A nanobody against a glutaredoxin domain-containing protein from Stentor coeruleus

The nanobody starts out covering a target surface made of two helical stretches, a neighboring loop and part of a strand. Isoleucines and phenylalanines give this patch a hydrophobic character, with lysines and polar residues alongside. All structures and outcomes here are computed rather than measured, so read every effect on binding as a prediction.

Target sequence: MGCQYSGYNNNDEIQTNISEPLIDIIKCQFEEYKVLVYSKSDCEDSQKVKQIFRQNDITFEYFEVDNMNEGPQLLVILQKITSRKNPPFVFIKGKFYGSSKEVKNGFASGELSKALLN

Starting nanobody: QVQLQESGGGLEQPGGSLRLSCATSGVFSQYLAIGWYRQAPGKQRELVATFTSGGSINYADFVEGRFTISRDNAKNTVYLQMNGLRPEDTAVYYCHALLFKSGTLELEDYWGQGTQVTVSS

In silico complex, binder last:
């Protein structure tokens, strides 16, 4: 079962005008990847998060919303899930952990390691 | 966690007008939908008007152009202007918000206590 975006854009959603195929893709990605970063390719904060994970041997996956078909609609969904405006959005086991500031602070405090074990 | 507080209901004559208000503790950008439902005695709760994601508006067919939903982003308040009232509009009107449970894809519905609208003959 693939977690790739299919380019599906359907406005038959009843009350929200939110694409159900995009919701399904995000659900699939949450199930497949323990640590997941939604990022932008030219975003310094996005790169800082990736660097912290690489330097500390944390396995992660990332998707660059600015390089994806339907990226703007995906960004809206992520903003509503997280109540944050800007990438990066870091998810651990399908739950929003934070952006670059929270990752940096969580690494320094040890709280990031705790979140990864759960 | 989201609090919704309705006001503005009351008794009115056919053809009259009422303006309902719903103050919300959240900001509109976090909602997947926010708006109004109604429930007449012995009937199912039904959609009246809602803002959806991106600010699009959806009205139930029975509104027939008589009601207008609007919002004030600075006050976090959504309004329902009800014109051309009919006896069949008599119902408890509820403010409703739909959003993701914080940080997850789980959906949550929030409802106000409701405000009574009564249209007599």
């Amino acid at each position: 079962m693939g977690c790739q975006y299919s380019g599906y854009n359907n406005n038959d959603e009843i009350q929200t005008n939110i694409s159900e195929p995009l919701i399904d893709i995000i659900k699939c990605q949450f199930e497949e990847y323990k640590v997941l970063v939604y990022s932008k390719s030219d975003c310094e904060d996005s790169q800082k998060v990736k660097q912290i994970f690489r330097q500390n041997d944390i396995t992660f996956e990332y998707f660059e919303v600015d390089n994806m078909n339907e990226g703007p609609q995906l960004l809206v969904i992520l903003q509503k899930i997280t109540s944050r405006k800007n990438p990066p959005f870091v998810f651990i086991k399908g739950k929003f952990y934070g952006s670059s500031k929270e990752v940096k602070n969580g690494f320094a405090s040890g709280e990031l390691s705790k979140a990864l074990l759960n | 966690q989201v609090q919704l507080q309705e006001s503005g209901g009351g008794l009115e004559q056919p053809g009259g007008s009422l303006r309902l208000s719903c103050a919300t503790s959240g900001v509109f950008s976090q909602y997947l939908a926010i708006g109004w439902y109604r429930q007449a005695p012995g009937k199912q709760r039904e959609l009246v008007a809602t803002f959806t994601s991106g600010g699009s508006i959806n009205y139930a067919d029975f509104v027939e152009g008589r009601f207008t939903i609007s919002r004030d982003n600075a006050k976090n308040t959504v309004y329902l202007q009800m014109n051309g009232l009919r006896p069949e509009d008599t119902a408890v009107y509820y403010c409703h918000a739909l959003l993701f449970k914080s940080g997850t894809l789980e959906l949550e519905d929030y409802w106000g206590q409701g405000t009574q609208v009564t249209v007599s003959s």

Numbering is sequential along each chain, rather than by an antibody scheme. Every replacement is in the binder, and each round is compared with the working design, the best so far.

At the start, the binder's CDR3 sets F100 and L105 against the target's helices, while G103 forms backbone hydrogen bonds with target I81 and F96. CDR1 and CDR2 meet the target loop around T16 and I18, and CDR1 also reaches target K80.

Round 1. What does L107R+D109Y do in CDR3?

Prediction: The modelled interface improves, and both replacements join the working design. Neither original residue has a steady target contact. Now R107 lies against target Y8 and forms a salt bridge with target E20, while Y109 meets target N11 and I14. Binder H96 and L98 also reach I14, and binder N58 hydrogen-bonds to target Q15. Charge pairing and hydrophobic burial may both contribute.

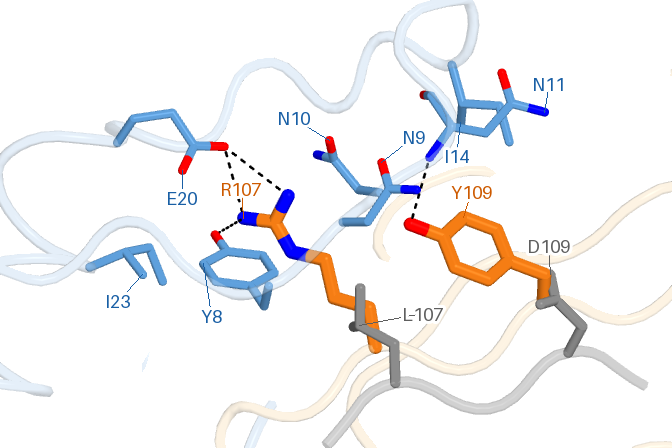
L107R+D109Y near target Y8, N11, I14 and E20, with old side chains gray, new ones orange and target residues blue. In every panel, a dashed line is a polar contact in that particular model; only those that persist from model to model count as bonds in the text.

Round 2. How does L32N+S53R+T104L, spanning all three CDRs, fare?

Prediction: The variant is far less likely to bind, by the model, and is dropped. It cannot be placed reliably, so only the old contacts offer clues. Binder L32 rests against target T16, I18 and K80; S53 makes a backbone hydrogen bond with T16; and T104 grazes target I81, G94 and K95. Polar asparagine may suit the leucine's site poorly, but either enlarged side chain could also interfere.

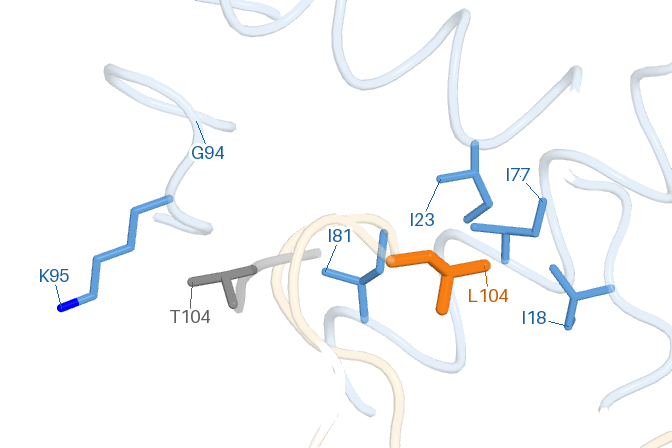
T104L, overlaid on the earlier design's pose, near target I81, G94 and K95.

Round 3. What follows from K101L+G103M in CDR3?

Prediction: Predicted affinity decreases sharply, with no dependable pose, and the working design stands. Binder K101 only brushes target I81, whereas G103 bonds to the backbones of target I81 and F96. Glycine allows close approach and unusual backbone angles, which methionine might prevent, though the two edits are not separated.

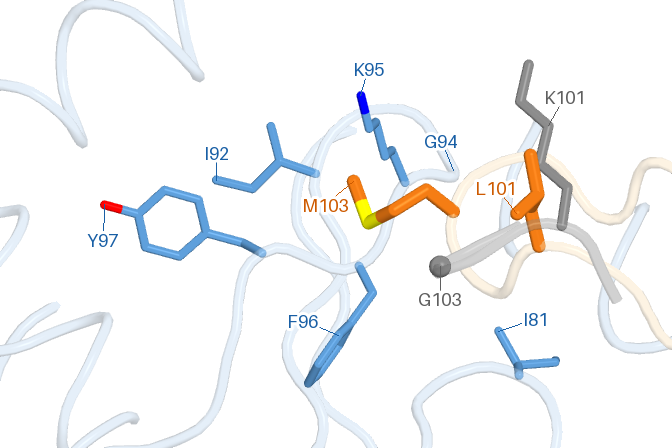
K101L+G103M, overlaid on the earlier design's pose, near target I81, K95 and F96.

Round 4. What about G103D+L105T?

Prediction: This pair is predicted to destabilize the complex severely and is discarded. No clear binding arrangement emerges. Binder L105 normally nestles among target I23, I26, K27, F30 and I81, and a shorter, polar threonine probably fills that hydrophobic site poorly. Aspartate also adds bulk and charge where the backbones meet.

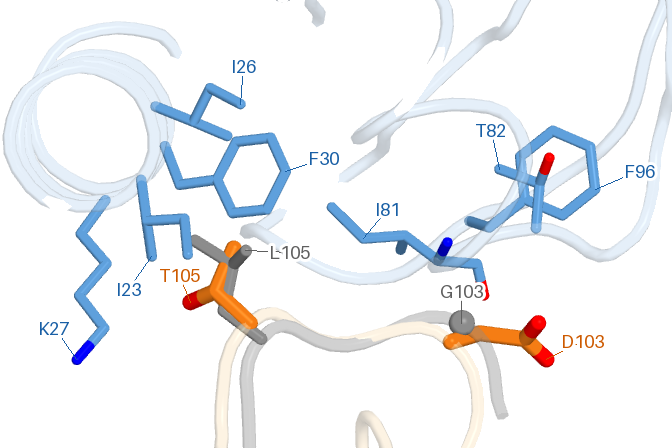
G103D+L105T beside target I26, K27, F30, I81 and F96.

Round 5. How does the complex respond to S56G+L98E+F100M?

Prediction: The modelled interface deteriorates greatly, leaving the pose uncertain, so none is kept. In the working design, CDR2's S56 just reaches target N17, while in CDR3 L98 covers target I14 and F100 meets target I23, K80 and I81. Placing a charge against isoleucine and trading a rigid ring for a flexible chain are both plausible costs.

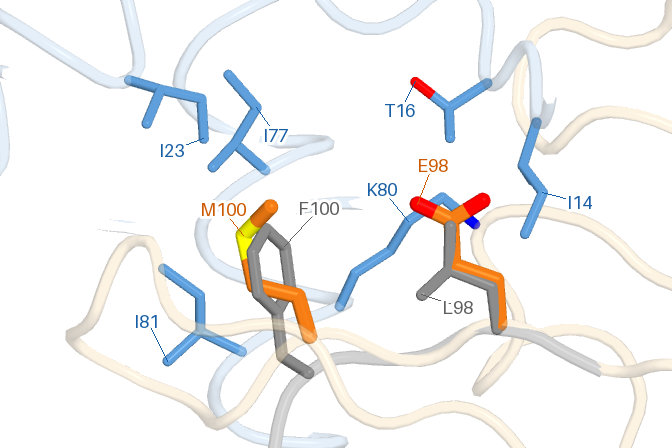
L98E+F100M, overlaid on the earlier design's pose, near target I14, I23, K80 and I81.

Round 6. What is the effect of G103F+Y109L?

Prediction: It is predicted to be strongly deleterious and is rejected. The model finds no convincing placement. A large ring replaces the glycine that bonds to target I81 and F96, while the tyrosine against target N11 and I14 shrinks to leucine. Crowding at the first site or lost coverage at the second could be responsible.

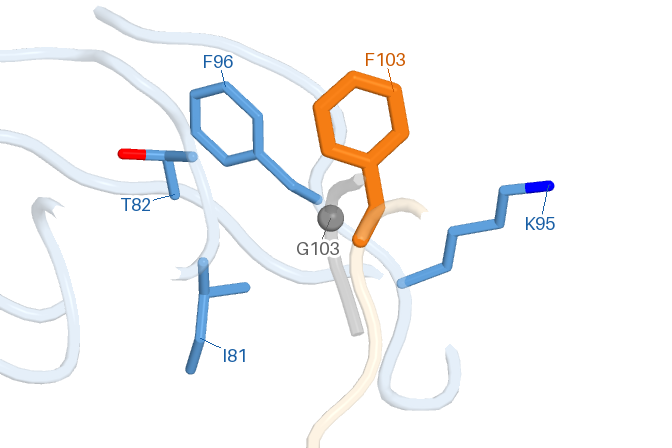
G103F beside target I81, T82, K95 and F96.

Round 7. What happens with L32W alone, in CDR1?

Prediction: By the model, the variant is much less likely to bind, so leucine stays. The pose becomes unreliable, and this time a single replacement is responsible. Tryptophan is probably too bulky for leucine's place among target T16, I18 and K80. With round 2, this suggests that a medium-sized hydrophobic residue suits the site.

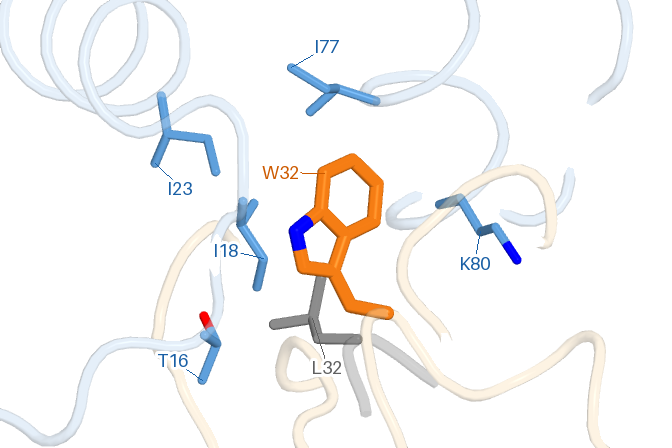
L32W among target T16, I18 and K80.

Round 8. Where does Q30F+L98F+S102G lead?

Prediction: Predicted affinity increases, and all three are carried forward. In CDR1, Q30 only skims target K80 and S83, but binder F30 lies against target Q79, S83 and R84. In CDR3, F98 extends leucine's contact with target I14 to T16, and position 102 exchanges a faint contact with target I81 for one with K95.

Binder T52 gains a hydrogen bond to target N17 and binder T104 settles against K95, although G103 loses its bond to I81. The broader aromatic surfaces may explain the gain, but no edit can be credited individually.

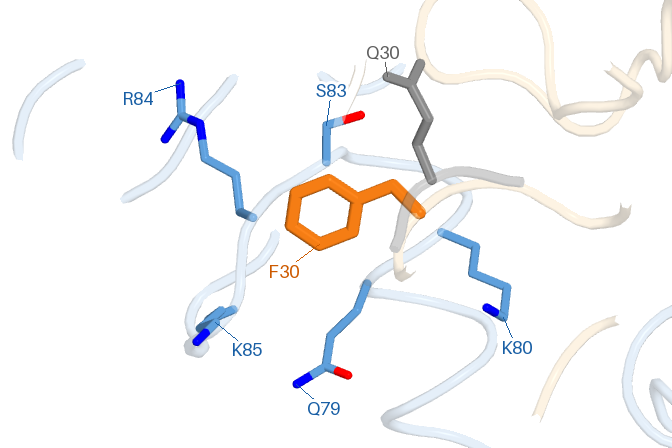
Q30F beside target Q79, S83 and R84.

Round 9. What if R107L+Y109D restores the starting residues at these positions?

Prediction: The reversal is predicted to destabilize the complex and is set aside. Binder L107 touches target Y8 but cannot form the salt bridge with target E20, and D109 only grazes target N11 and I14. Binder G103 regains its bond to target I81, which apparently does not compensate. This agrees with round 1.

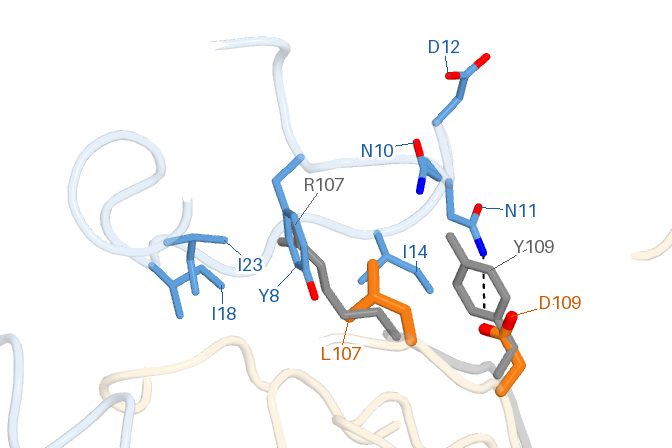
R107L+Y109D near target Y8, N11 and I14.

Round 10. How does S53G in CDR2 compare?

Prediction: It is predicted to be roughly neutral, and serine remains. The backbone hydrogen bond to target T16 gives way to light contact with target T16 and K80. That bond therefore seems to contribute little.

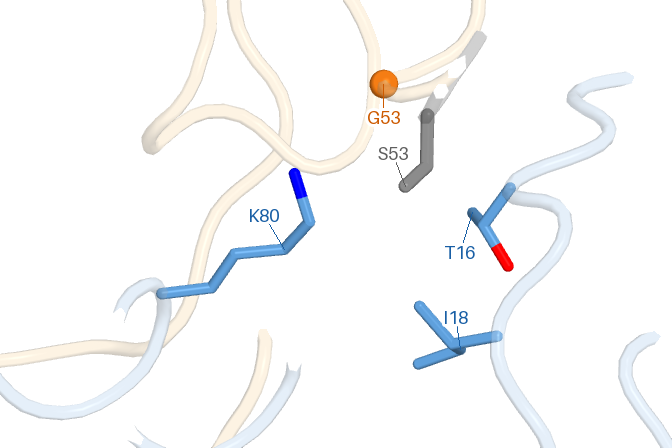
S53G near target T16, I18 and K80.

Round 11. What comes of H96F, at the base of CDR3?

Prediction: The modelled interface improves greatly, and the replacement enters the working design. Both histidine and phenylalanine contact target I14, and binder A33 now joins in. Binder S53 loses its bond to target T16, and binder L105 its contact with target I23. The contacts alone hardly explain so large a gain. A likely reason is that a nonpolar ring suits isoleucine better than histidine, whose nitrogens are costly to bury without partners.

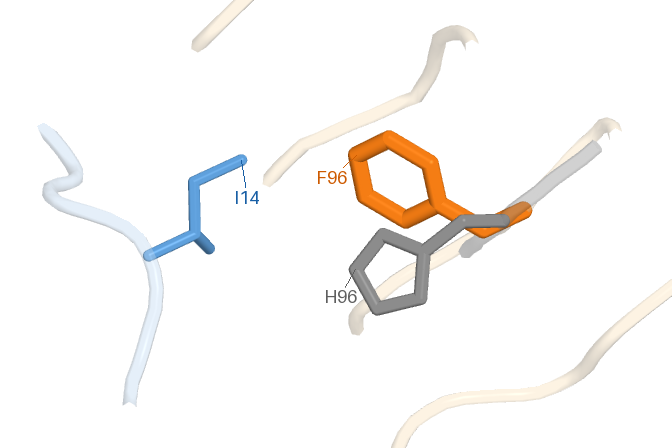
H96F beside target I14.

Round 12. What does S29I do in CDR1?

Prediction: Predicted affinity decreases, so serine is retained. Both residues make a backbone hydrogen bond to target K80, and isoleucine adds no contact of its own. Elsewhere, binder T52 and L105 gain target Q15 and I23, respectively, but binder T50 loses target I14, F98 loses target E13, and Y109 loses a hydrogen bond to the I14 backbone. The branched side chain may shift the binder's seating, though the local contacts do not show how.

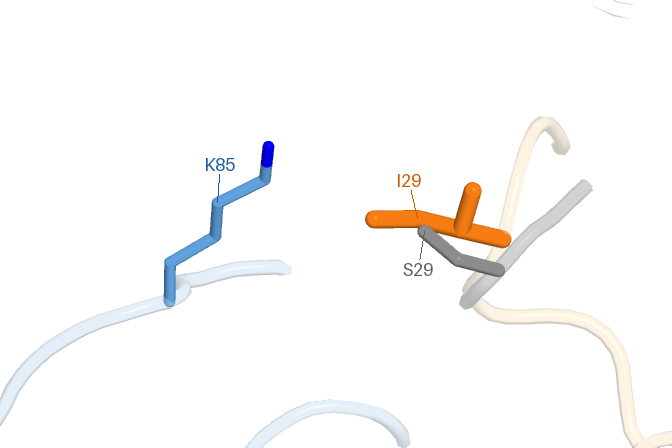
S29I near target K85.

Round 13. How does F96Q+F100W in CDR3 turn out?

Prediction: The pair is predicted to be highly deleterious and is abandoned. No trustworthy pose remains. Glutamine puts a polar group where binder F96 meets target I14, which would fit the reasoning of round 11. Tryptophan may also overfill the space F100 occupies among target I23, I77, K80 and I81.

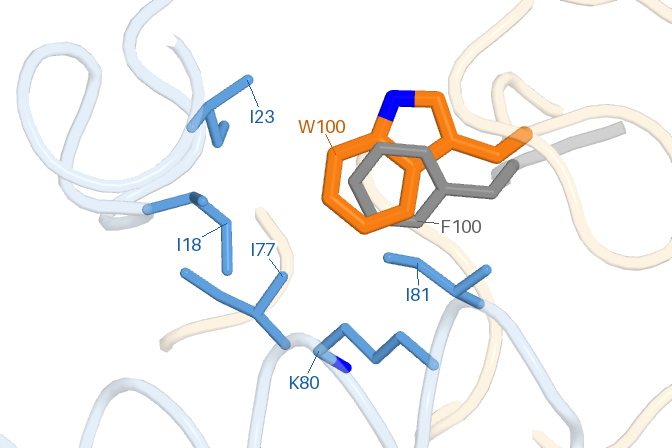
F100W among target I23, I77, K80 and I81.

Round 14. What changes with R107M?

Prediction: The variant is less likely to bind, by the model, and arginine stays. Methionine preserves contact with target Y8 but gives up the salt bridge to target E20. Binder Y37, T52 and Y109 gain contacts along the target loop, while binder A33 and F98 lose theirs with I14. This single edit suggests that the positive charge matters, consistent with the leucine variants.

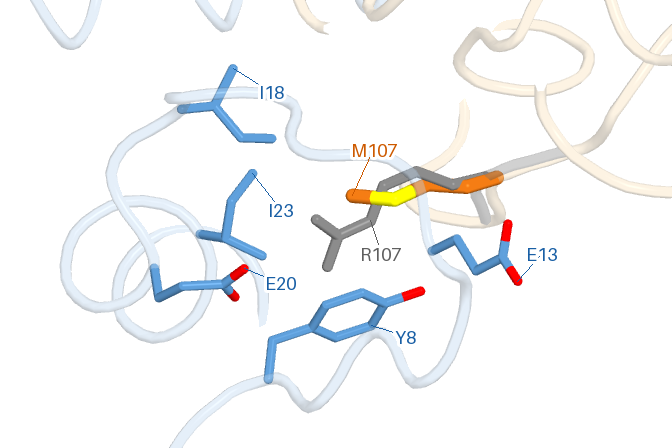
R107M near target Y8 and E20.

Round 15. What results from G103D+L105I?

Prediction: The modelled interface deteriorates markedly, and neither is adopted. Locally, little seems lost: binder D103 keeps the backbone bond to target F96 and leans against that residue, while I105 retains leucine's partners and adds target I23. However, binder R107 now sits close to the like-charged target K27, binder F30 loses target R84, and binder T50 and F98 lose target I14, although Y37 gains it. A displaced CDR3 might be the cause. Every variant replacing G103 fares far worse, but each also carries another edit.

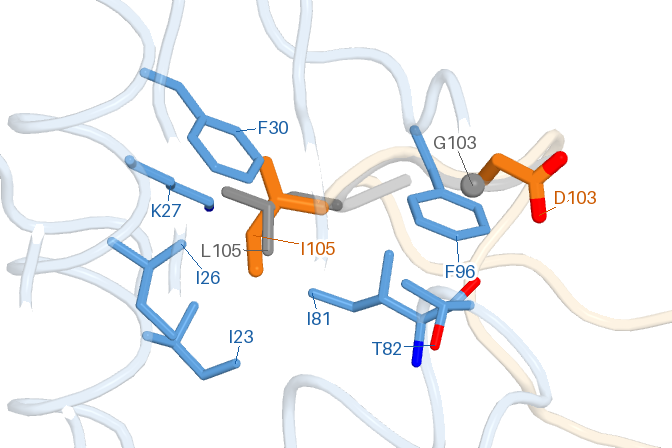
G103D+L105I beside target I23, K27, F30, I81 and F96.

Round 16. How does T50I+F98Y+T104W perform?

Prediction: The combination is predicted to destabilize the complex greatly and is left behind. Its placement is unresolved. Beforehand, CDR2's T50 touches target I14, F98 spans target E13, I14 and T16, and T104 rests on target K95. Each replacement adds bulk, and tyrosine may bury a hydroxyl, but the cause cannot be singled out.

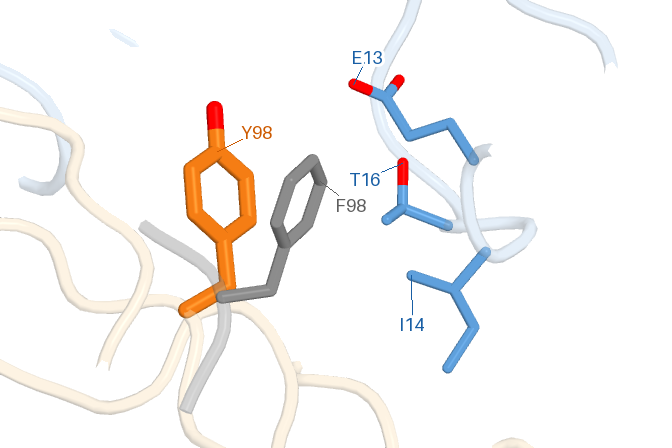
F98Y, overlaid on the earlier design's pose, near target E13, I14 and T16.

Round 17. What is the effect of S56R in CDR2?

Prediction: Predicted affinity is essentially unchanged, so the working design keeps serine. Arginine makes fuller contact with target N17 than serine does, but without evident benefit, perhaps because this site lies at the rim of the interface.

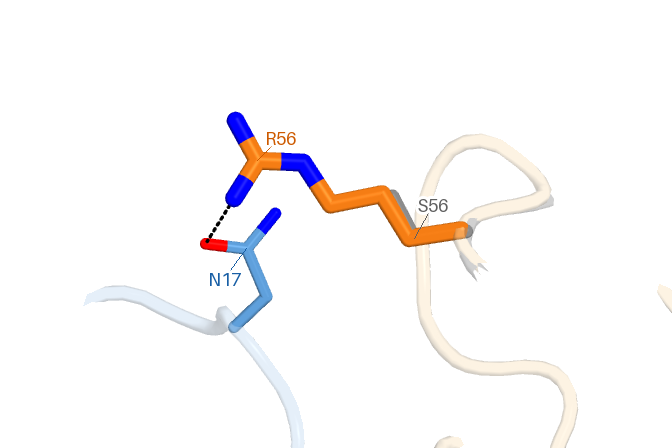
S56R beside target N17.

The best design overall is the one from round 11, carrying Q30F+H96F+L98F+S102G+L107R+D109Y. By the model, it is far more likely to bind than the starting nanobody, and its interface is predicted with confidence.

Final nanobody: QVQLQESGGGLEQPGGSLRLSCATSGVFSFYLAIGWYRQAPGKQRELVATFTSGGSINYADFVEGRFTISRDNAKNTVYLQMNGLRPEDTAVYYCFAFLFKGGTLEREYYWGQGTQVTVSS

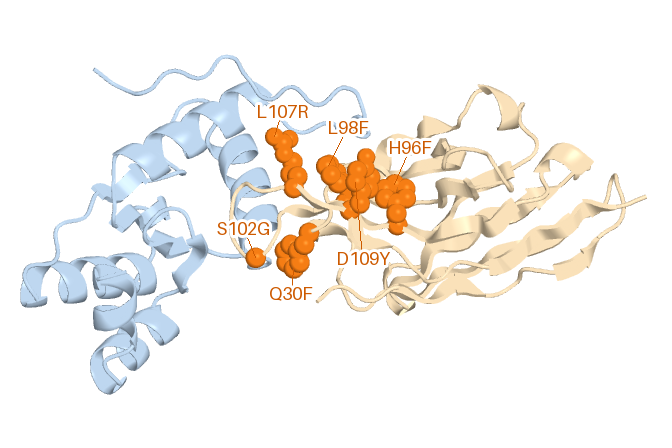
The final complex, with the target pale blue, the binder pale orange and side chains that differ from the start as orange spheres.

For this target, the predictions favor a largely nonpolar cradle around its I14. Binder F96 and F98 supply aromatic rings, joined by A33, framework L47, T50 and Y109, which also hydrogen-bonds to the I14 backbone. Phenylalanine at 96 has the clearest individual support.

Along the target's helices, they favor keeping binder F100 and L105 in their hydrophobic sites, with glycine at 103 against the backbone of target F96, although these positions are only tested in combinations. Binder 107 is best served by arginine paired with target E20. In CDR1, the favored set is serine at 29, leucine at 32 and, less certainly, phenylalanine at 30 against target Q79, S83 and R84.

The predictions argue against tryptophan at binder 32, isoleucine at 29 and an uncharged residue at 107. More tentatively, they disfavor polar side chains at 96, 98 and 105, any side chain at 103, and extra bulk at 100 or 104. Positions 53 and 56 tolerate the single replacements tried but offer no predicted gain.